# Mutating a minibinder against a Staphylococcus pathogenicity island protein

The surface covered by this 74-residue minibinder, on a pathogenicity island protein from Staphylococcus, had three parts: a helix with exposed hydrophobic side chains, a helix rich in lysine and arginine, and a patch of strands and loops that received the binder's tail.

Target sequence: MKMNVKEPVLSQEHLDVWNVLNNSEAKYVTIKKLLTLLHKPASYKRKLNKIIYDLVVVHCFPIGSSNVSDARGYFIIKNQSDKDLAVITLHNFIEGNCRRLEAVKQIEF

Starting binder sequence: YSEAMKRILRLLQDEDIQKVIEKLANYYADNPDISDDDFRKIFIAALNAKGVSDDDAEVLFQIFMDIWNIGDDD

Backbone model:
Amino acid sequence: MKMNVKEPVLSQEHLDVWNVLNNSEAKYVTIKKLLTLLHKPASYKRKLNKIIYDLVVVHCFPIGSSNVSDARGYFIIKNQSDKDLAVITLHNFIEGNCRRLEAVKQIEF
Amino acid sequence: YSEAMKRILRLLQDEDIQKVIEKLANYYADNPDISDDDFRKIFIAALNAKGVSDDDAEVLFQIFMDIWNIGDDD
Repeated sequence: MKMNVKEPVLSQEHLDVWNVLNNSEAKYVTIKKLLTLLHKPASYKRKLNKIIYDLVVVHCFPIGSSNVSDARGYFIIKNQSDKDLAVITLHNFIEGNCRRLEAVKQIEF
Repeated sequence: YSEAMKRILRLLQDEDIQKVIEKLANYYADNPDISDDDFRKIFIAALNAKGVSDDDAEVLFQIFMDIWNIGDDD
């Protein structure tokens, strides 16, 4: 018997997260706000982040993320500016950690 | 791009590495009681098994955690 590994199915749980985000009056929605709107405890945060990952990566929903003070959280990508913000946010995590590694390796003591 | 950044970008685009990281993300999501420190050990060991150096695995772990904490801080 061959065991097939199925990709995550677009469940009601995924759609609930999408609907809350898509119906938000605020452009940027923090994790704390999403948990409140979903009526979920803080312990759900890891699952919520995985659901958003699935929505973007597996199901191609247009969700971006940003960590700057006036644009913190998740948002719907509606234009090129939104897309650019989402891309640069992820790029900066990669670059920042690579630069930090290189700097630490060069420390002399 | 630095040599470290080129190498990390190649790893992030590697299909086998992507599958390992996705399985690790599922594990992290499914086990809310595991500490981040214990998860780090599992993360690094899984990438070491695919031939990823300790240094590169640590960078990938920190990127993972940055992404997982996005939108969390005020």

All structures and changes in binding described here were computed, not measured. Each variant was built on the baseline, meaning the best design up to that point, and compared with it.

## I63T/I70Y

The predicted outcome for I63T/I70Y was essentially no change in affinity. Binder Thr63 still touched target Ile94 and formed a hydrogen bond to Asn97. Binder Tyr70 reached target Ile31 and Gly73 but gave up isoleucine's contact with Phe93. Gains and losses may have cancelled, and the starting design remained the baseline.

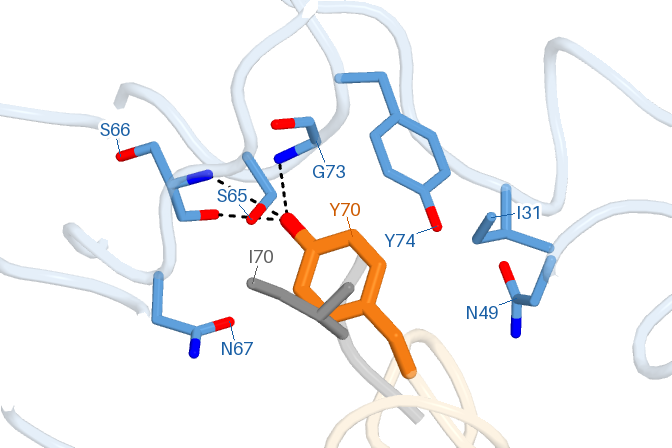
I70Y, with the old side chain in gray, the new in orange, and target residues including Ile31, Ser65, Gly73 and Tyr74 in blue. Each close-up shows one of several predicted models, with close polar atoms joined by dashes; the discussion ignores those that don't recur across predictions.

## D66F/W68F

Modeling suggested that, upon D66F/W68F, the binder lost affinity. Binder Phe66 spread over target Asn67, Thr89, Leu90 and Phe93 but could not replace aspartate's hydrogen bond to Asn97. Binder Phe68 kept tryptophan's partners and added target Arg46. The extra packing apparently did not compensate, and both mutations were dropped.

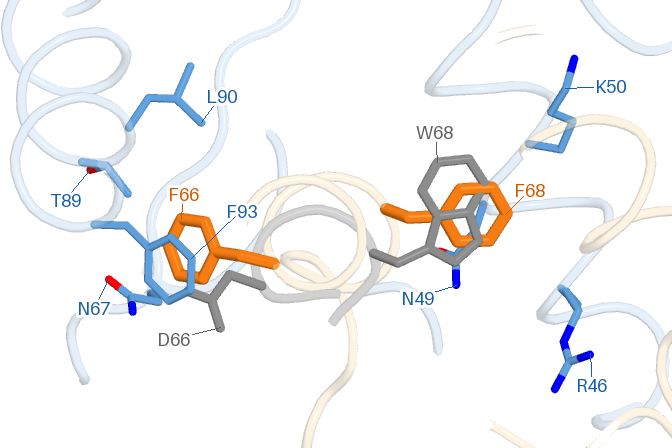
D66F and W68F beside target Arg46, Asn49, Lys50, Leu90 and Phe93.

## E22D/Y28Q/G71A

With E22D/Y28Q/G71A, affinity was expected to increase greatly. Binder Glu22 had only grazed the target, whereas the shorter Asp22 formed a salt bridge with target Lys50, despite the nearby negative charge of Asp54. Binder Gln28 stayed against target Arg46 without tyrosine's hydrogen bond. Binder Ala71 preserved the backbone hydrogen bond to target Ile31 and added packing against Ile31, Gly73 and Tyr74.

Both the charge pair and the added methyl group were plausible contributors, though neither was tested alone. This variant became the baseline.

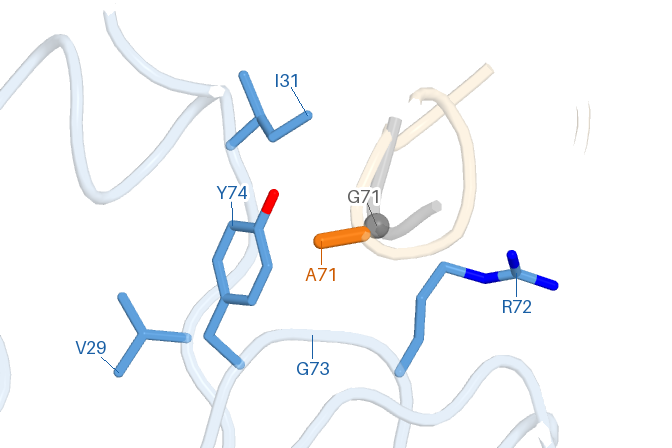
G71A among target Ile31, Gly73 and Tyr74.

## L12V/D66W

For binding, L12V/D66W was predicted to be very harmful, and it was discarded. Binder Leu12 had rested on target Ile94, and binder Asp66 had engaged target Phe93 and Asn97. The variant could not be placed reliably on the target, so there were no new contacts to explain the loss.

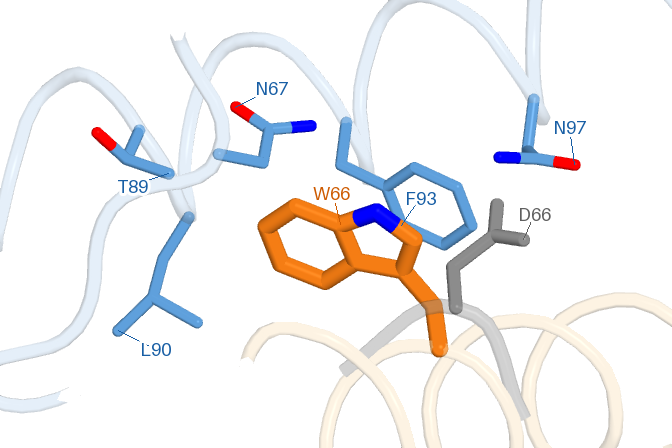
D66W with target Leu90, Phe93 and Asn97.

## L12M/D36I/D73E

Predicted affinity for L12M/D36I/D73E went down sharply. Binder Met12 still met target Ile94, and binder Glu73 held target Thr30 while losing Lys32. The clearest change was at binder position 36, where isoleucine abolished the salt bridge with target Arg46 and made no lasting contact instead. That was the likeliest cost, and the baseline stood.

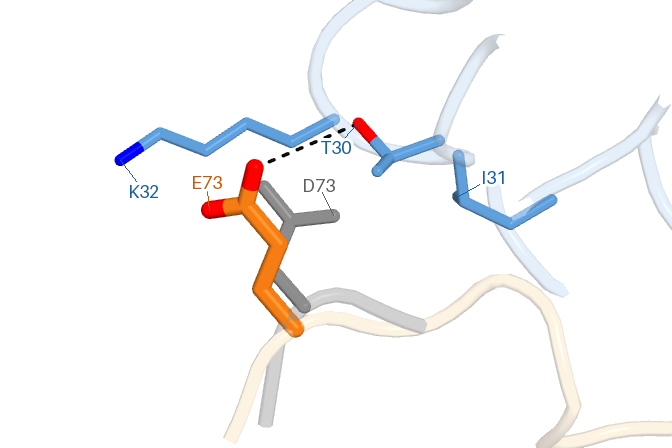
D73E next to target Thr30, Ile31 and Lys32.

## W68M/I70V/D72S

The computed affinity conferred by W68M/I70V/D72S roughly equalled that of the baseline. Binder Met68 lost target Tyr53 but retained the backbone hydrogen bond to Asn49. Binder Val70 occupied much the same site as isoleucine, and binder Ser72 replaced a salt bridge to target Lys45 with a hydrogen bond. New bonds from the binder's backbone to target Arg46 may have offset the losses. The variant was not carried forward.

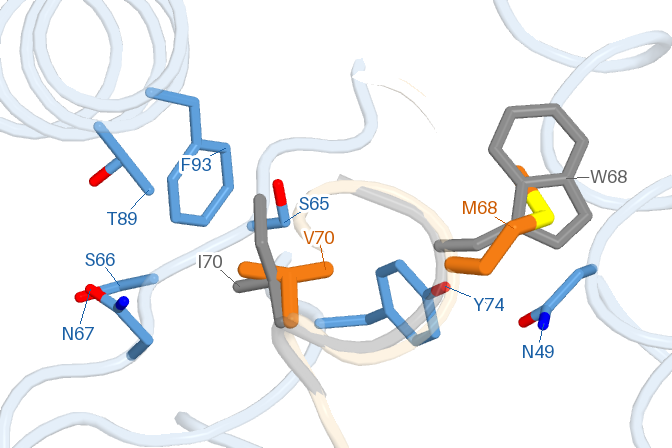
I70V and W68M with target Asn49, Ser65, Tyr74 and Phe93.

## A25I/A29M/D55H

For A25I/A29M/D55H, the prediction was a large loss of affinity. Binder Ile25 added contact with target Tyr53, and binder Met29 with target Lys50, but the salt bridge from binder Asp22 to that lysine disappeared. Binder His55 only brushed target Leu101, against which aspartate had packed. Larger side chains on the binder's second helix may have disturbed the charge pair. The baseline was kept.

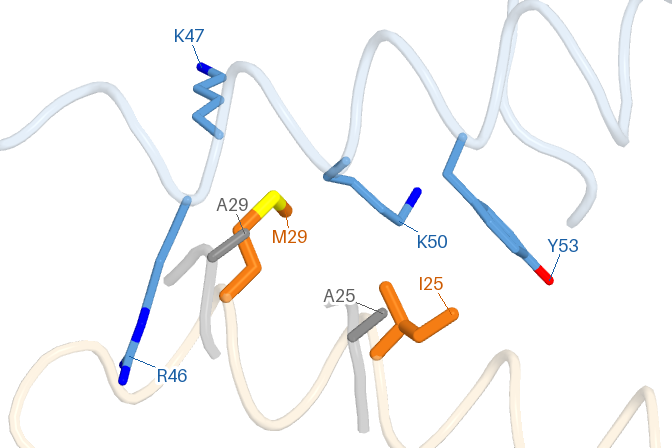
A25I and A29M facing target Lys47, Lys50 and Tyr53.

## M5T/D22E/I63V

Modeling indicated that M5T/D22E/I63V cost the binder much of its affinity. Binder Met5 had lain across target His91, Glu95 and Cys98, and the short threonine scarcely reached that helix. Binder Glu22 leaned on target Tyr53 instead of pairing with Lys50, while binder Val63 kept isoleucine's partners. Either the lost packing or the lost salt bridge could have mattered, and the variant was set aside.

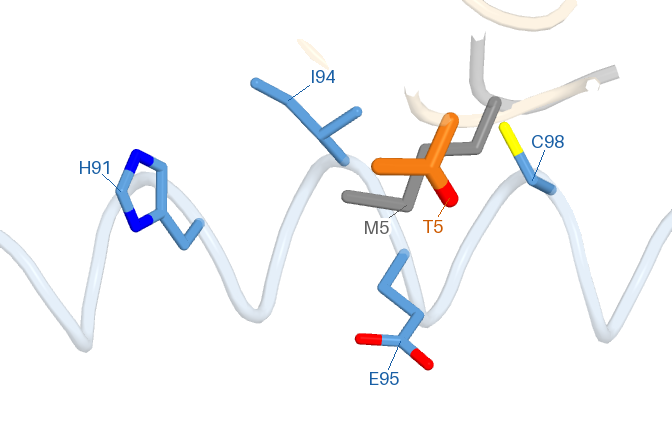
M5T opposite target His91, Ile94, Glu95 and Cys98.

## N69E/I70Q

With N69E/I70Q, affinity was expected to decrease steeply. Binder position 69 exchanged a hydrogen bond to target Arg46 for a salt bridge with Lys45. Binder Gln70 hydrogen-bonded to target Ser65 but lost isoleucine's contacts with Ser66, Asn67, Arg72 and Thr89. A polar amide may have been poorly suited to lying against target Tyr74 and Phe93, since burying it means stripping away water. Neither mutation was retained.

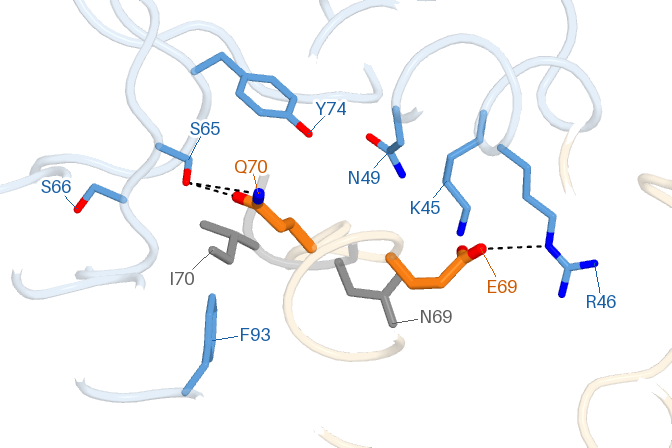
N69E and I70Q near target Lys45, Arg46, Ser65, Tyr74 and Phe93.

## A4I/D55E

For binding, A4I/D55E was predicted to be beneficial. Binder Ala4 had touched only target Glu102, whereas isoleucine also covered Cys98 and Leu101. Binder Glu55 stayed on target Leu101 and, being one carbon longer than aspartate, reached Lys105 to form a salt bridge that the baseline lacked. Both changes appeared to complement the end of the target's hydrophobic helix, and together they entered the baseline.

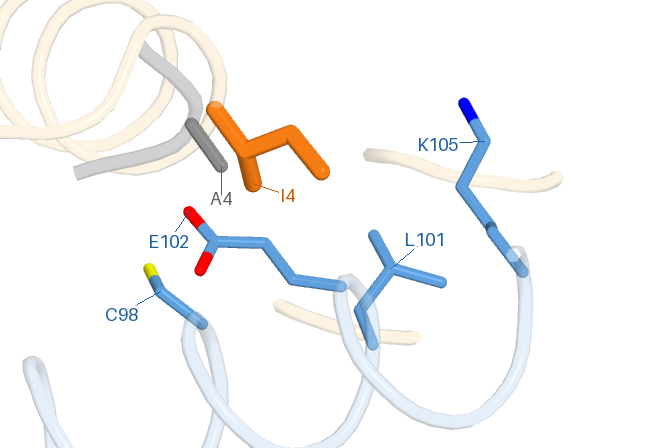
A4I alongside target Cys98, Leu101, Glu102 and Lys105.

## Y1F/A25Y

Predicted affinity for Y1F/A25Y fell far below the baseline, which stayed in place. Lacking a hydroxyl, binder Phe1 lost the hydrogen bond to target His91. Binder Tyr25 added packing on target Tyr53, but binder Asp22 lost its salt bridge with target Lys50. As with Ile25, extra bulk here may have disrupted the neighboring charge pair.

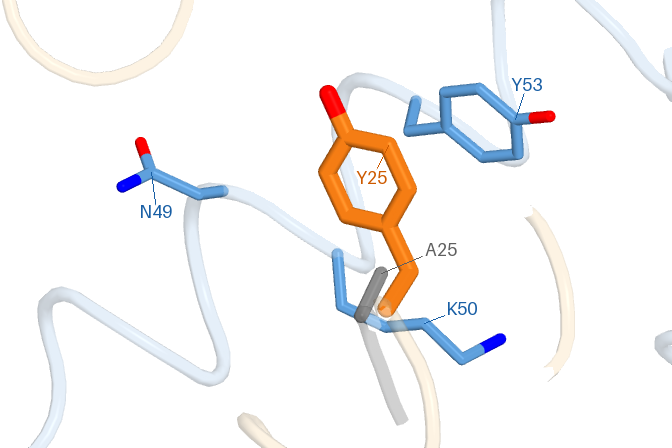
A25Y beside target Asn49, Lys50 and Tyr53.

## M5E/Q28Y/W68F

The modeled affinity conferred by M5E/Q28Y/W68F trailed that of the baseline by a wide margin. Binder Glu5 put a negative charge beside target Glu95, where neutral methionine had packed, probably causing repulsion. Binder Tyr28 remained on target Arg46, and binder Phe68 traded target Tyr53 for Arg46 and Lys50. Binder Asp22 also lost its salt bridge, so the cause could have been shared. The variant was rejected.

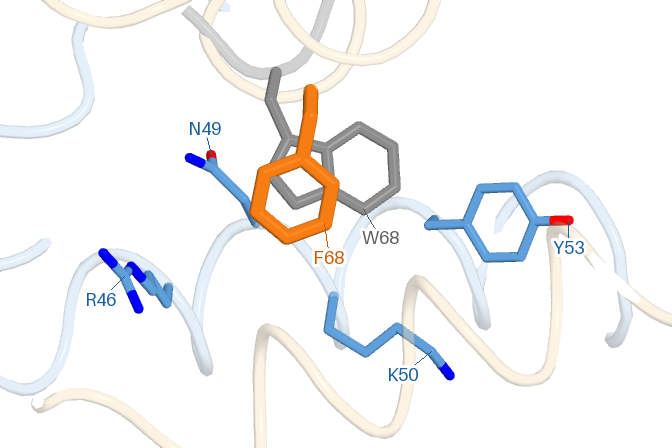
W68F with target Arg46, Asn49, Lys50 and Tyr53.

## L9Y/I21W/Q62G

The predicted outcome for L9Y/I21W/Q62G was a loss of affinity. Binder Leu9 had hardly reached target Ile94, while tyrosine packed against it and hydrogen-bonded to His91. Binder Trp21 made a new contact with target Tyr53, and binder position 62 remained at the fringe of target Asn97. These mostly favorable-looking contacts did not explain the result. The baseline was unchanged.

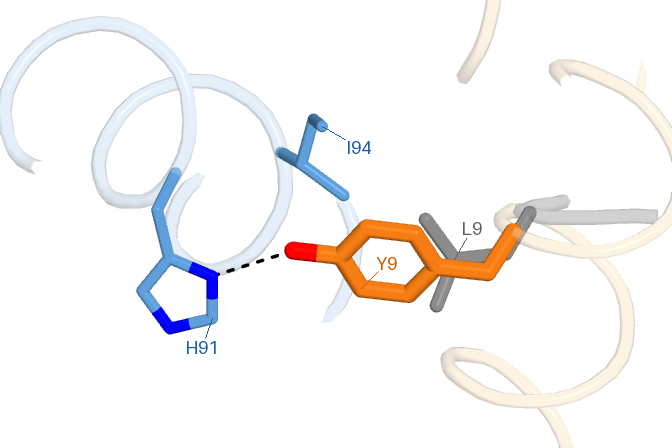
L9Y next to target His91 and Ile94.

## L9Y/Q62G/I70V

Modeling suggested that, upon L9Y/Q62G/I70V, the binder gained affinity. Binder Tyr9 again engaged target His91 and Ile94, and binder Gly62 again made little contact. Binder Val70 kept target Ser65, Ser66, Asn67 and Phe93, gaining Tyr74 while releasing Thr89 and Arg72.

This variant differed from the preceding one only at binder positions 21 and 70, which implied that Trp21 had been a burden, that Val70 helped, or both. All three mutations joined the baseline.

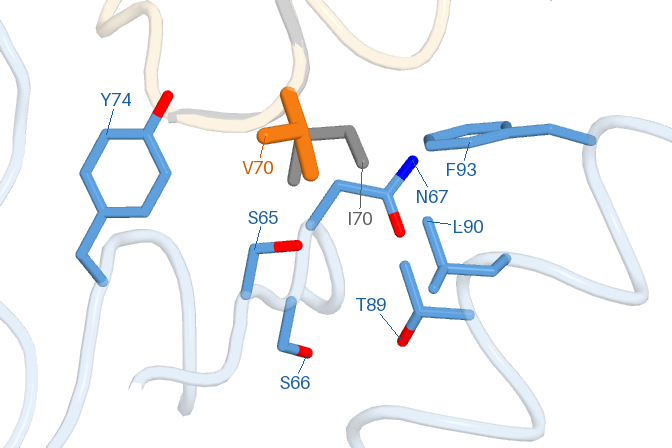
I70V among target Ser65, Ser66, Asn67, Tyr74 and Phe93.

## A29V/D36G/A71S

With A29V/D36G/A71S, a large decrease in affinity was expected. Binder Val29 extended its packing from target Lys47 to Arg46 and Lys50, but binder Gly36 forfeited the salt bridge with target Arg46. Binder Ser71 lost alanine's backbone bond to target Ile31 and most of its packing on Gly73 and Tyr74. Losing these anchors probably outweighed the added contact, and the baseline was retained.

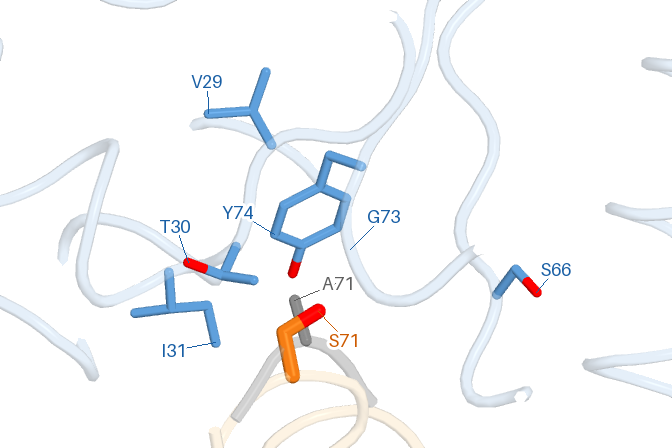
A71S near target Thr30, Ile31, Gly73 and Tyr74.

## I63H/D66I/V70W

For binding, I63H/D66I/V70W was computed to be severely harmful, and it was not kept. The original binder residues had together covered target Phe93, Ile94, Asn97 and the patch around Tyr74. No dependable arrangement of the complex emerged, so crowding by tryptophan or loss of aspartate's hydrogen bond remained conjecture.

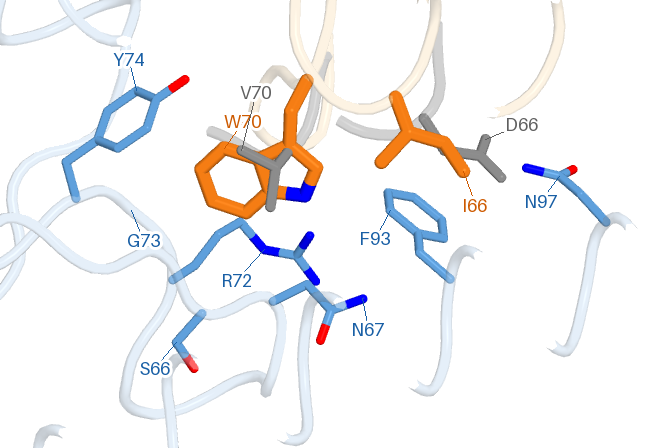
D66I and V70W with target Asn67, Tyr74, Phe93 and Asn97.

## The final design

The best design was the baseline established by L9Y/Q62G/I70V. It carried A4I/L9Y/E22D/Y28Q/D55E/Q62G/I70V/G71A and was predicted to bind far better than the starting design, with a confidently modeled interface.

Final binder sequence: YSEIMKRIYRLLQDEDIQKVIDKLANYQADNPDISDDDFRKIFIAALNAKGVSDEDAEVLFGIFMDIWNVADDD

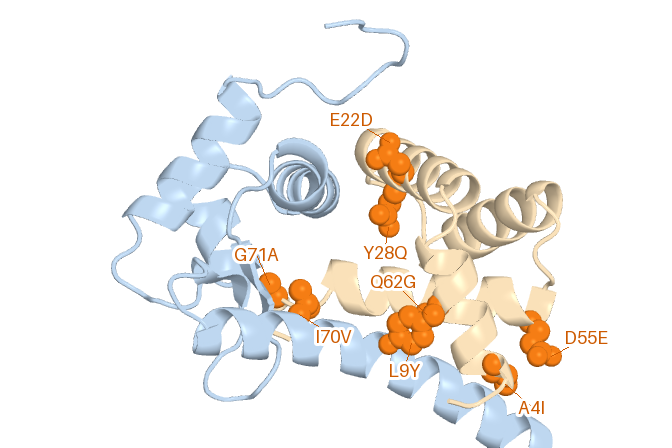
The whole final complex, with the target in pale blue, the binder in pale orange and side chains that differ from the start as orange spheres.

## What this target wanted from a binder

Because mutations came in groups, preferences at single positions were inferences. Along the target's hydrophobic helix, the predictions favored nonpolar packing from binder Ile4, Met5, Ile8, Leu12, Val59, Ile63 and Ile67. Polar links accompanied it, from binder Tyr9, Glu55 and Asp66 to target His91, Lys105 and Asn97, respectively.

At the basic helix, they favored binder Asp22 and Asp36 paired with target Lys50 and Arg46, with small alanines at binder positions 25 and 29. In the binder's tail, they favored compact, nonpolar Val70 and Ala71 against target Tyr74, with the backbone bond to target Ile31 intact.

The predictions argued against designs that removed either salt bridge to the basic helix, enlarged binder positions 25 or 29, put a short or acidic residue at 5, made 66 hydrophobic, or placed glutamine at 70 or serine at 71.